Q: The target is the bacterial large ribosomal subunit protein uL23: MEARDVILRPVVTESSMADIDDKRYTFDVDTRATKTQIKSAIEEIFDVKVIKLNVMNVKGHLKRQGRYSGYTKKRRKAIVTLSADSKEIKLFNEE
The starting binder is an antibody Fv: VH: QVQLKQSGPGLVQPSQSLSITCTVSGFSLTSYDVHWVRQSPGKGLEWLGVISYSGSTSYNTPFTSRLSINKDNSKSQVFFKMNSLQSNDTAIYYCARGPLFRELGFYYWGQGTLVTVSA VL: DILLTQSPVILSVSPGERVSFSCRASQSIDVELHWYQQRTNGSPRLLIKYAKILASGIPSRFSGSGSGTDFTLSINSVESEDIADYYCQQGYDTPATFGAGTKLELK

Folding the sequences together gives this model.
Amino acid sequence: MEARDVILRPVVTESSMADIDDKRYTFDVDTRATKTQIKSAIEEIFDVKVIKLNVMNVKGHLKRQGRYSGYTKKRRKAIVTLSADSKEIKLFNEE
Amino acid sequence: QVQLKQSGPGLVQPSQSLSITCTVSGFSLTSYDVHWVRQSPGKGLEWLGVISYSGSTSYNTPFTSRLSINKDNSKSQVFFKMNSLQSNDTAIYYCARGPLFRELGFYYWGQGTLVTVSA
Amino acid sequence: DILLTQSPVILSVSPGERVSFSCRASQSIDVELHWYQQRTNGSPRLLIKYAKILASGIPSRFSGSGSGTDFTLSINSVESEDIADYYCQQGYDTPATFGAGTKLELK
């Protein structure tokens, strides 16, 4: 699985933006990605050093009414913490 | 600098096909996704679909049966084809580059291609 | 599909005034709301990404705020070059959707 298939997008919320000051970044990642794949993908894409990685799955509930079903949006999120001497991740310098 | 240049405007008769070429510069099609958006008086701005850096496509549901997006990475060209046009398909069609990530944002836009479907 | 409702349809202001544009989403989209400017005969131009982050090259008189369902674009001192249509767009879920726009005109 290529690094860019593992790391889908940055999670941009008030909470996640505040964490950047502590070199913590949150991403949506492929639901099948392992911690090793996520760490390697972040380090490859951004040329940074990850020292801590937390991964969480956001559950969806299957709800059936008649012949259709609705799910809450499924996400796998990764919170990466960079080493103190690592480069910062520039989330919005895509130009 | 990033640019997306589109092939010129067209008159299309009902039930015929539309083809637009988007030629890009300042970035590689192997690195970025290219989206298609149209703008019409009836429905305003509508997202039509995307071709990813890897060549995978995703189409907005109403267009899945008649829209095809392809690309040639070596020529820096993206090809938009839509079949079975009707008068309500009259619109300005845009190609637009997304960000590096897989997300629905349109950071750079082509100049637009006016397509008129005769009544 | 996520519906975006922009209000008002038309804003008429004098140069130098502060103006605000409203966009409401039919469900929470966190901060995944982007703003575009479109001048007459022009293509859309990204102004604000993720509700409040200024795009490259955009003057600091533009700002954005909001999260969840209610979002605001502001121009703190309108200039003549700001006469345009303004659109919000959600990137939270496919398909991407746009508001119907707000026209800014000078009195």
């Amino acid at each position: 699985m290529e690094a860019r298939d593992v790391i889908l997008r940055p999670v941009v919320t008030e909470s996640s933006m505040a964490d950047i000051d502590d070199k913590r970044y949150t991403f949506d990642v492929d639901t099948r990605a392992t911690k090793t794949q996520i760490k390697s993908a972040i380090e490859e894409i951004f040329d940074v050093k990850v020292i801590k990685l937390n991964v969480m799955n956001v559950k969806g509930h299957l709800k059936r009414q008649g012949r259709y079903s609705g799910y809450t949006k499924k996400r796998r999120k990764a919170i990466v913490t960079l080493s103190a001497d690592s480069k910062e991740i520039k989330l919005f310098n895509e130009e | 600098q990033v640019q997306l240049k589109q092939s010129g405007p067209g008159l299309v008769q009902p039930s015929q096909s539309l083809s637009i070429t988007c030629t890009v510069s300042g970035f590689s099609l192997t690195s970025y996704d290219v989206h298609w958006v149209r703008q019409s008086p009836g429905k305003g701005l509508e997202w039509l679909g995307v071709i990813s850096y890897s060549g995978s496509t995703s189409y907005n549901t109403p267009f899945t049966s008649r829209l095809s997006i392809n690309k040639d990475n070596s020529k820096s060209q993206v090809f938009f084809k839509m079949n079975s046009l009707q008068s309500n398909d009259t619109a300005i069609y845009y190609c637009a580059r997304g960000p590096l990530f897989r997300e629905l944002g349109f950071y750079y836009w082509g100049q637009g291609t006016l397509v008129t479907v005769s009544a | 599909d996520i519906l975006l409702t922009q209000s008002p349809v038309i804003l008429s202001v004098s140069p130098g005034e502060r103006v605000s544009f409203s966009c409401r989403a039919s469900q929470s989209i966190d901060v995944e709301l982007h703003w575009y400017q479109q001048r007459t005969n022009g293509s859309p131009r990204l102004l604000i990404k993720y509700a409040k982050i200024l795009a490259s090259g955009i003057p600091s008189r533009f700002s954005g705020s909001g999260s969840g369902t209610d979002f605001t674009l502001s121009i703190n001192s309108v200039e003549s070059e700001d006469i345009a249509d303004y659109y919000c767009q959600q990137g939270y879920d496919t398909p991407a959707t746009f508001g119907a726009g707000t026209k800014l005109e000078l009195k």
How does it sit?

A: Every structure and binding outcome here is a computer prediction, not a measurement. Numbering runs sequentially along each chain, and residues without a chain label are the target's.

Heavy-chain CDR-H3 lies along the Leu8 to Pro10 strand and reaches Phe46 and Glu94, while CDR-H1 and CDR-H2 meet helical Arg4 and Asp5. The light chain covers Val12, Thr13, Met17 and Phe92.

Q: The first step mutates heavy-chain arginine 102 to lysine, in CDR-H3. The arginine shares a main-chain hydrogen bond with Leu8. Predict the consequence for target engagement.

A: Probably far weaker engagement, so the starting design stays. No reliable pose emerges. Lysine keeps the charge and could make the same bond, so the contacts leave this unexplained.

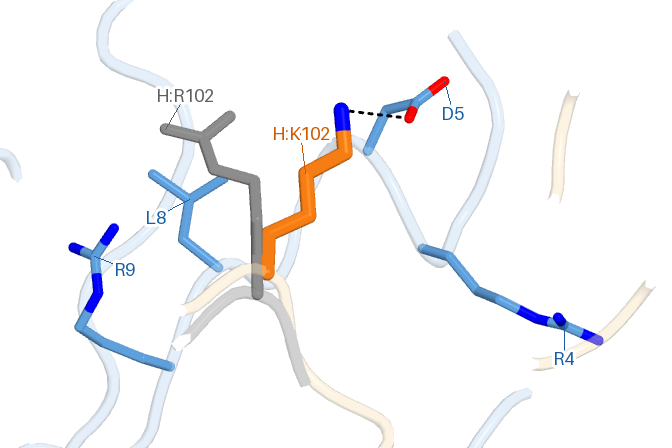
Heavy-chain arginine 102 to lysine, with the old side chain gray, the new one orange, and target Arg4, Asp5, Leu8 and Arg9 blue. In every panel, a dashed line is a polar contact in that particular model; the text counts only contacts that most of the models share.

Q: Heavy-chain Ser54, in CDR-H2, has no consistent target contact. Does serine 54 to asparagine improve or worsen binding?

A: It is predicted to improve it, and carries forward. The asparagine makes no lasting contact either. Light-chain Lys49 gains a salt bridge to Glu94, but any link is indirect.

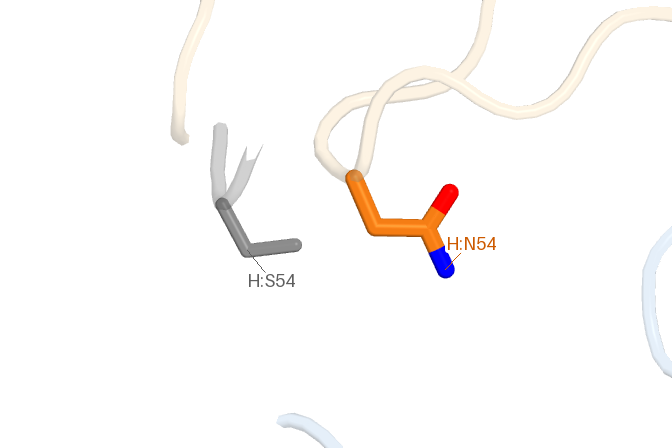
Heavy-chain serine 54 to asparagine, with no target residue near enough to draw.

Q: In heavy-chain CDR-H3, Phe101 now rests on the target's Ile7, Arg9, Pro10 and Phe46, and heavy-chain Glu103 on Pro10. How do phenylalanine 101 to leucine and glutamate 103 to glutamine together affect the bound state?

A: The modelled bound state is stabilised, and both are kept. The leucine meets Arg9, Pro10 and Phe27, and the glutamine stays on Pro10, although the salt bridge to Glu94 goes. Leucine may fit this largely hydrophobic patch better, or a neutral glutamine may be easier to bury.

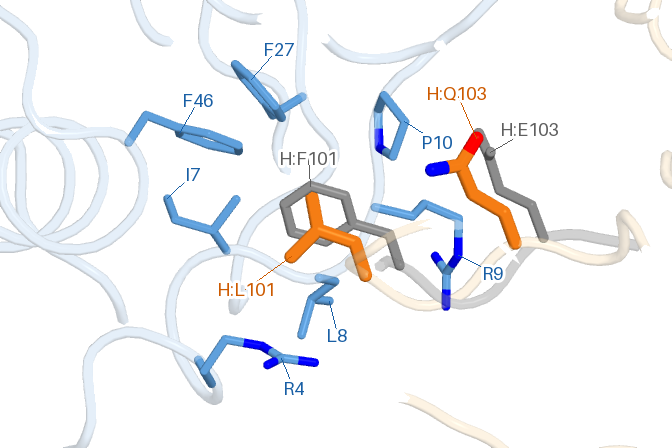
Heavy-chain phenylalanine 101 to leucine and glutamate 103 to glutamine, near Ile7, Arg9, Pro10, Phe27 and Phe46.

Q: Heavy-chain Leu100 bonds to Glu94 through its own backbone, and light-chain Glu32 grazes Val12. Does leucine 100 to arginine with glutamate 32 to tyrosine damage the interface?

A: Yes, binding likely suffers, and neither is kept. The arginine reaches Arg4, Ile45 and Phe46, and the tyrosine Arg9 and Pro10. But the pose moves, and heavy-chain Tyr53 loses its hydrogen bonds to Arg4 and Asp5. The bulkier pair may push the binder out of place.

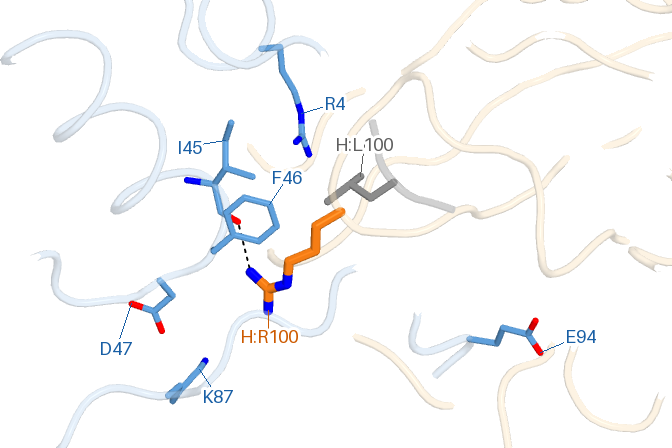
Heavy-chain leucine 100 to arginine, near Arg4, Ile45, Phe46 and Glu94.

Q: Light-chain Asp30, in CDR-L1, lies against Thr13 and hydrogen bonds to the backbone of Glu14. Does aspartate 30 to tryptophan gain or lose affinity against the best design so far?

A: It loses predicted affinity and is dropped. The tryptophan finds no stable contact, and light-chain Val31 leaves Glu14. A small hydrogen-bond acceptor probably suits this helix start better than a bulky ring.

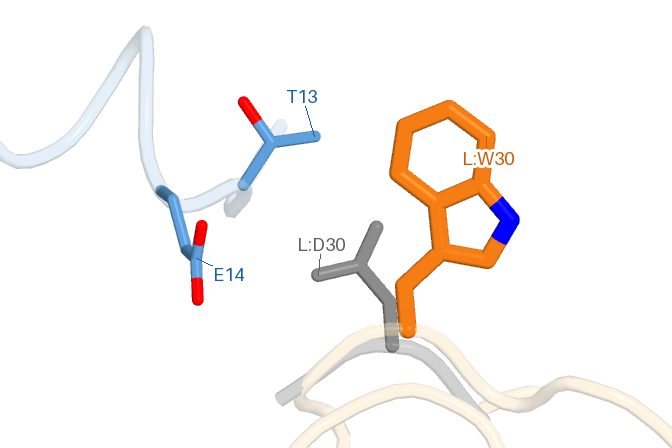
Light-chain aspartate 30 to tryptophan, beside Thr13 and Glu14.

Q: Heavy-chain Leu101 sits on Arg9, Pro10 and Phe27, and heavy-chain Tyr107 brushes Phe92 and Glu94. Say what leucine 101 to asparagine plus tyrosine 107 to glutamate does to the interaction.

A: The predicted interaction loosens greatly, so both are discarded. There is no trustworthy pose. A polar amide on a hydrophobic patch and an acid near Glu94 are both plausible causes.

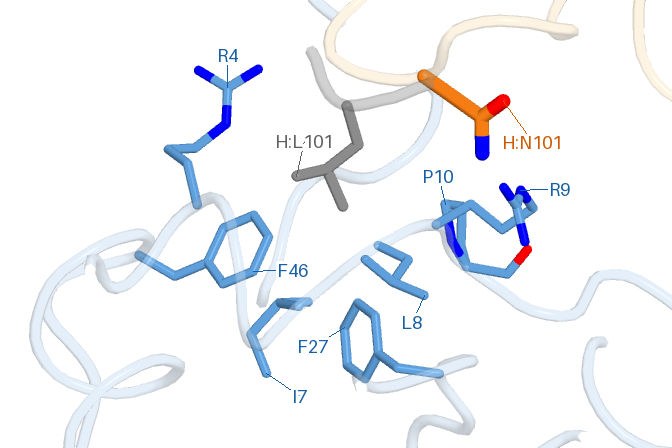
Heavy-chain leucine 101 to asparagine, overlaid on the earlier pose, near Ile7, Arg9, Pro10, Phe27 and Phe46.

Q: Heavy-chain Thr30 just reaches Arg4. What follows for engagement from threonine 30 to glutamine, with heavy-chain leucine 101 to alanine at the Arg9, Pro10 and Phe27 patch?

A: Probably weaker engagement, and neither stays. The glutamine remains marginal, the alanine holds only Pro10, and the pose shifts. Alanine is likely too small for the patch, though its effect is not isolated.

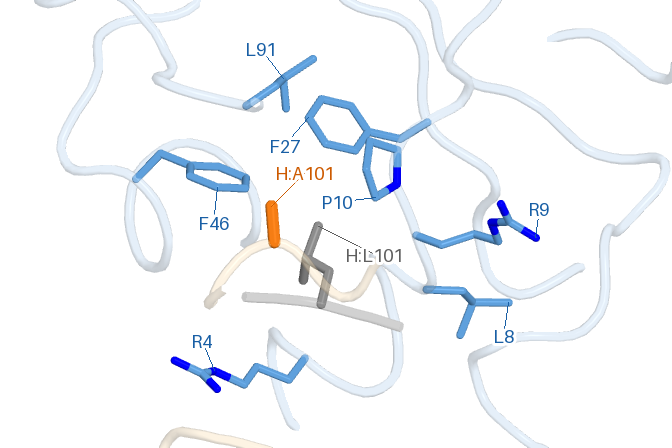
Heavy-chain leucine 101 to alanine, near Arg9, Pro10, Phe27 and Phe46.

Q: Heavy-chain Tyr32 skims Glu94 and Glu95, while heavy-chain Tyr53 leans on Arg4 and hydrogen bonds to its backbone and to Asp5. Is binding better or worse with tyrosine 32 to alanine and tyrosine 53 to phenylalanine?

A: Worse, by prediction, so both tyrosines remain. The alanine loses touch with the target. The phenylalanine still leans on Arg4 but, lacking a hydroxyl, makes neither bond, which may explain part of the decline.

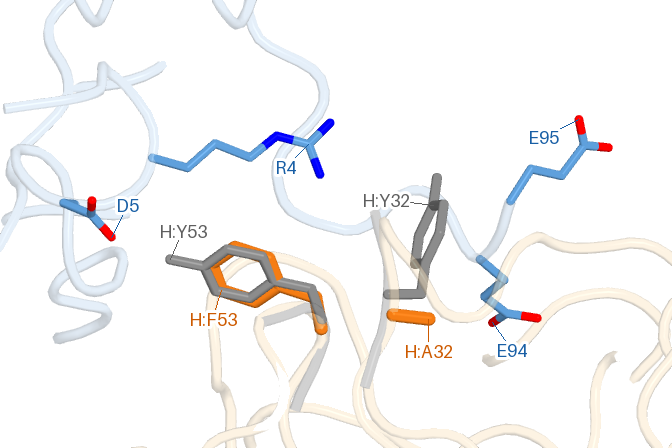
Heavy-chain tyrosine 53 to phenylalanine and tyrosine 32 to alanine, with Arg4, Asp5, Glu94 and Glu95.

Q: Light-chain Glu32 has only its faint contact with Val12. How would you characterise the impact of glutamate 32 to valine on the bound state?

A: It is predicted to be stabilised, and the valine joins the best design so far. Contact with Val12 stays faint, so shedding a charge beside a hydrophobic residue may be what helps. Elsewhere, heavy-chain Tyr32 bonds to Glu95, and heavy-chain Arg97 and light-chain Lys49 engage Glu94.

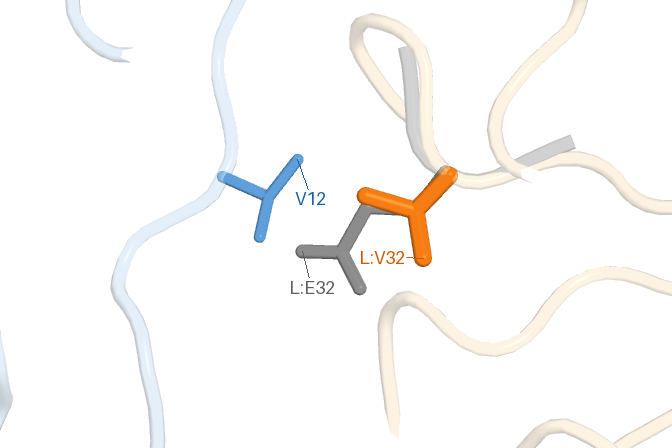
Light-chain glutamate 32 to valine, beside Val12.

Q: Heavy-chain Leu101 now nestles among Arg4, Ile7, Arg9, Pro10 and Phe27. Does leucine 101 to arginine harm the interface?

A: Yes, binding likely suffers badly, and the leucine stays. The arginine lies along Leu8 to Pro10 and bonds to the backbone of Arg4, but misses Ile7 and Phe27. Heavy-chain Ser31 and Tyr53 also lose contacts. A hydrophobic patch flanked by arginines probably resists another positive charge.

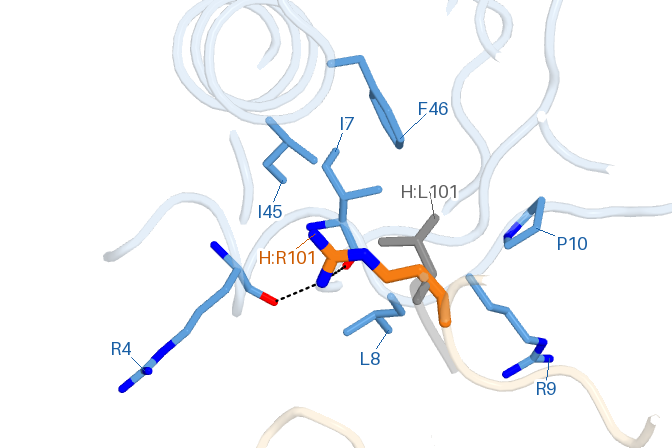
Heavy-chain leucine 101 to arginine, among Arg4, Ile7, Leu8, Arg9 and Pro10.

Q: Light-chain Tyr50, in CDR-L2, presses against Val12 and Phe92. Explain whether tyrosine 50 to valine gains or loses affinity.

A: It loses a great deal of predicted affinity and is set aside. The valine holds neither partner, and the binder shifts toward Glu2 and Ile45. The ring's reach across both residues appears to anchor the pose.

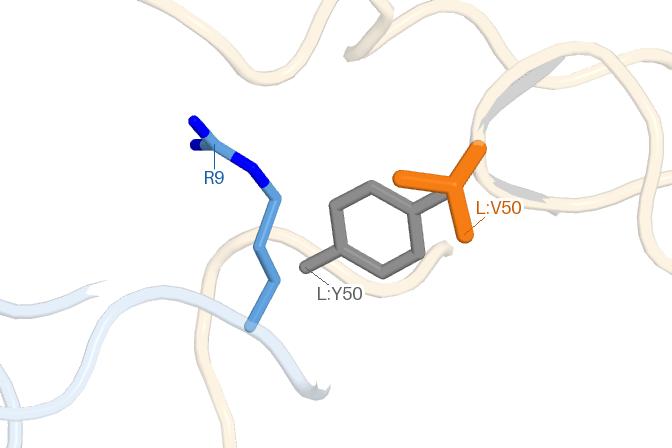
Light-chain tyrosine 50 to valine near Arg9, with the old binder overlaid on the new pose.

Q: Heavy-chain Tyr107 now rests on Glu94. What does tyrosine 107 to arginine do to the interaction, alongside light-chain tyrosine 50 to threonine at Val12 and Phe92?

A: It loosens sharply in the prediction, and neither is kept. The arginine only skims Phe92 to Glu94, the threonine loses contact, and the shifted heavy-chain Arg102 gives up its bond to Leu8. Judging by the previous step, losing the light-chain ring could be enough.

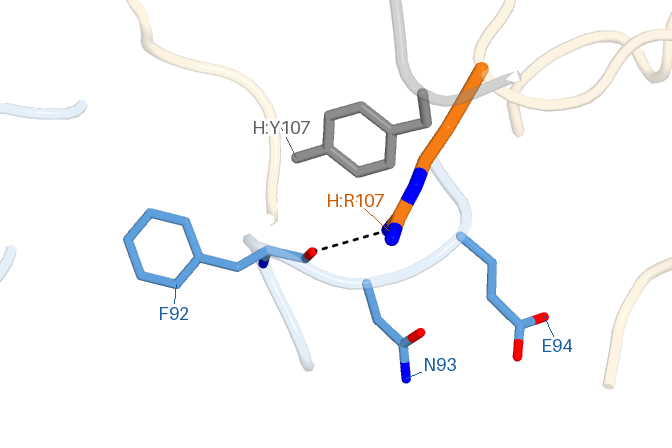
Heavy-chain tyrosine 107 to arginine, beside Phe92, Asn93 and Glu94.

Q: Heavy-chain Ser31, in CDR-H1, uses its backbone to hydrogen bond to Arg4. Predict the consequence of serine 31 to leucine for engagement.

A: Probably little change, so the serine stays. Leucine makes the same bond, which needs no particular side chain.

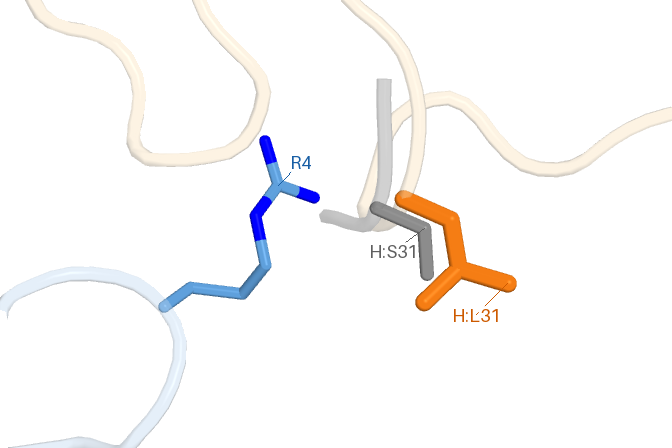
Heavy-chain serine 31 to leucine, beside Arg4.

Q: At that same contact with Arg4, can you tell me whether heavy-chain serine 31 to aspartate improves or worsens binding?

A: Neither; it looks neutral in the prediction and is not adopted. The backbone bond persists, no salt bridge to Arg4 appears, and heavy-chain Leu101 slips off that residue.

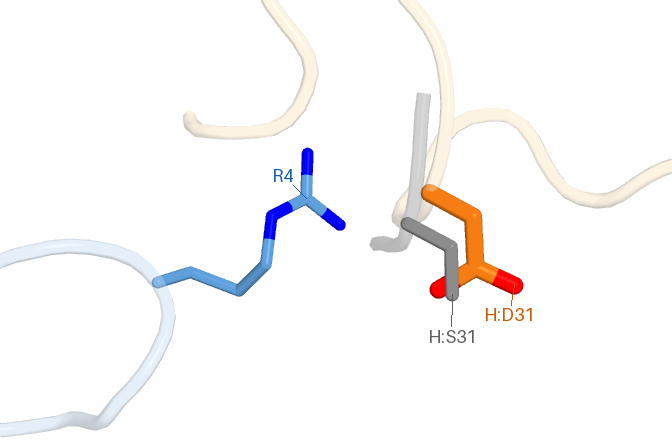
Heavy-chain serine 31 to aspartate, beside Arg4.

Q: Heavy-chain Tyr53 bonds to Arg4 and Asp5, and heavy-chain Tyr108 lies on Glu94 and bonds to its backbone. What happens to the bound state with tyrosine 53 to histidine and tyrosine 108 to lysine?

A: The computed bound state is stabilised, and both carry forward. The histidine rests on Arg4 and bonds to it and Asp5, while the lysine lies on Glu94 and forms a salt bridge with Glu95. Heavy-chain Asn54 now bonds to Asp5, and heavy-chain Tyr32 to Asn93. A compact polar ring and a positive charge by the acidic tail both make sense, but their shares are unknown.

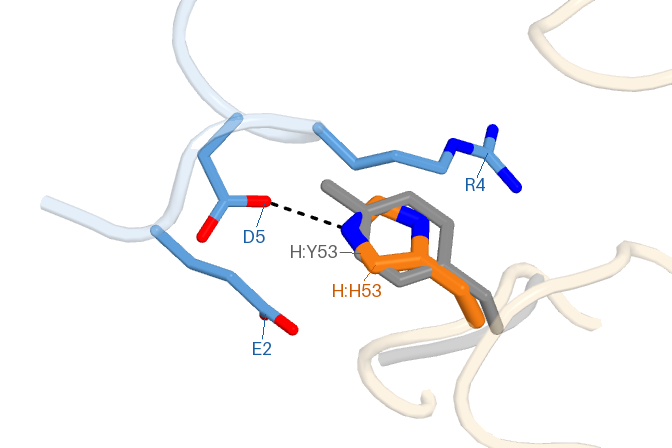
Heavy-chain tyrosine 53 to histidine, near Glu2, Arg4 and Asp5.

Q: Heavy-chain Ser31 still makes its backbone bond to Arg4. Does serine 31 to arginine damage the interface?

A: No, binding likely holds about level, and the serine remains. The bond survives, though heavy-chain His53 and Leu101 each lose a contact with Arg4. The side chain here seems to matter little.

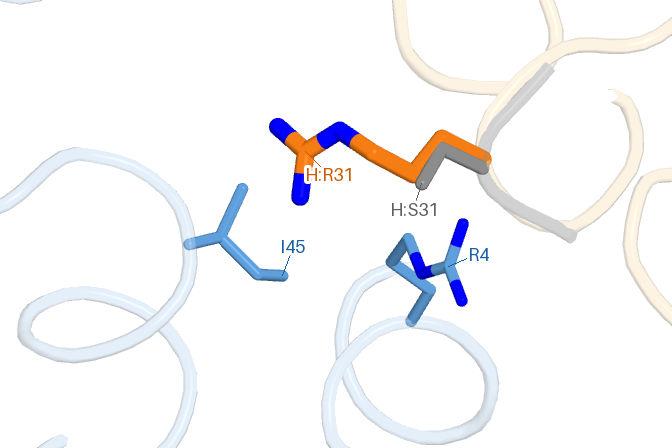
Heavy-chain serine 31 to arginine, near Arg4 and Ile45.

Q: Heavy-chain Tyr32 bonds to Asn93, as does the backbone of heavy-chain Leu100. Is affinity gained or lost with tyrosine 32 to phenylalanine and leucine 100 to arginine?

A: Predicted affinity falls steeply, and both are dropped. The phenylalanine merely grazes Arg4 and Glu94. The arginine's backbone bonds to both, but its charge sits near Arg4, which loses its salt bridge with heavy-chain Asp33. Repulsion and the missing hydroxyl may each contribute.

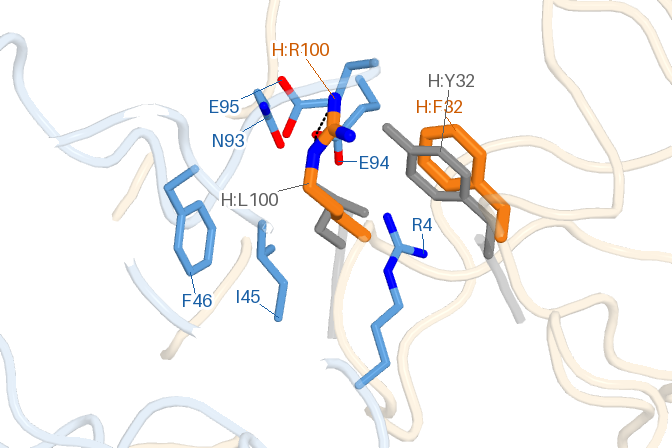
Heavy-chain leucine 100 to arginine and tyrosine 32 to phenylalanine, near Arg4, Asn93, Glu94 and Glu95.

Q: Which design comes out best overall?

A: The one carrying heavy-chain His53, Asn54, Leu101, Gln103 and Lys108 with light-chain Val32. Its interface is confidently modelled, and its predicted binding is far better than at the start.
Its sequence is: VH: QVQLKQSGPGLVQPSQSLSITCTVSGFSLTSYDVHWVRQSPGKGLEWLGVISHNGSTSYNTPFTSRLSINKDNSKSQVFFKMNSLQSNDTAIYYCARGPLLRQLGFYKWGQGTLVTVSA VL: DILLTQSPVILSVSPGERVSFSCRASQSIDVVLHWYQQRTNGSPRLLIKYAKILASGIPSRFSGSGSGTDFTLSINSVESEDIADYYCQQGYDTPATFGAGTKLELK

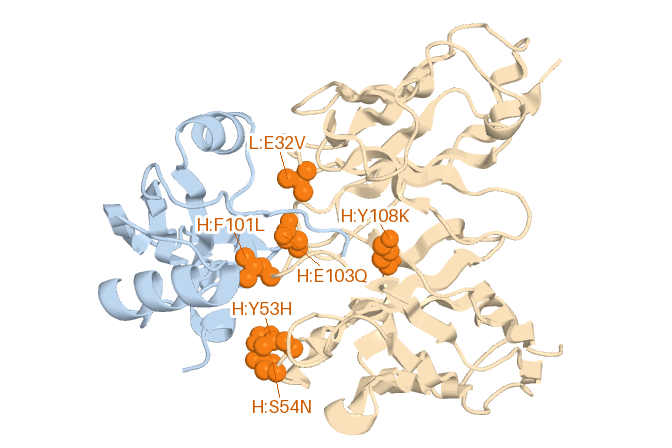
The final complex, with the target pale blue, the binder pale orange and the mutated side chains as orange spheres.

Q: What does this target want from a binder?

A: The predictions favor two hydrophobic anchors: leucine at heavy-chain 101, on Ile7, Pro10, Phe27 and Phe46, and the light-chain Tyr50 ring across Val12 and Phe92. They also favor keeping heavy-chain Arg102 along Leu8, a small acceptor at light-chain 30 by Glu14, and valine over glutamate at light-chain 32.

On less direct evidence from paired mutations, they favor a hydrogen-bonding ring at heavy-chain 53 for Arg4 and Asp5, tyrosines at heavy-chain 32 and 107, glutamine at heavy-chain 103, and lysine at heavy-chain 108 for the acidic tail. Heavy-chain 31 tolerates varied side chains.

They argue against shrinking either anchor, making heavy-chain 101 polar, putting arginine at heavy-chain 100 or 101 near Arg4, and placing a bulky ring at light-chain 30.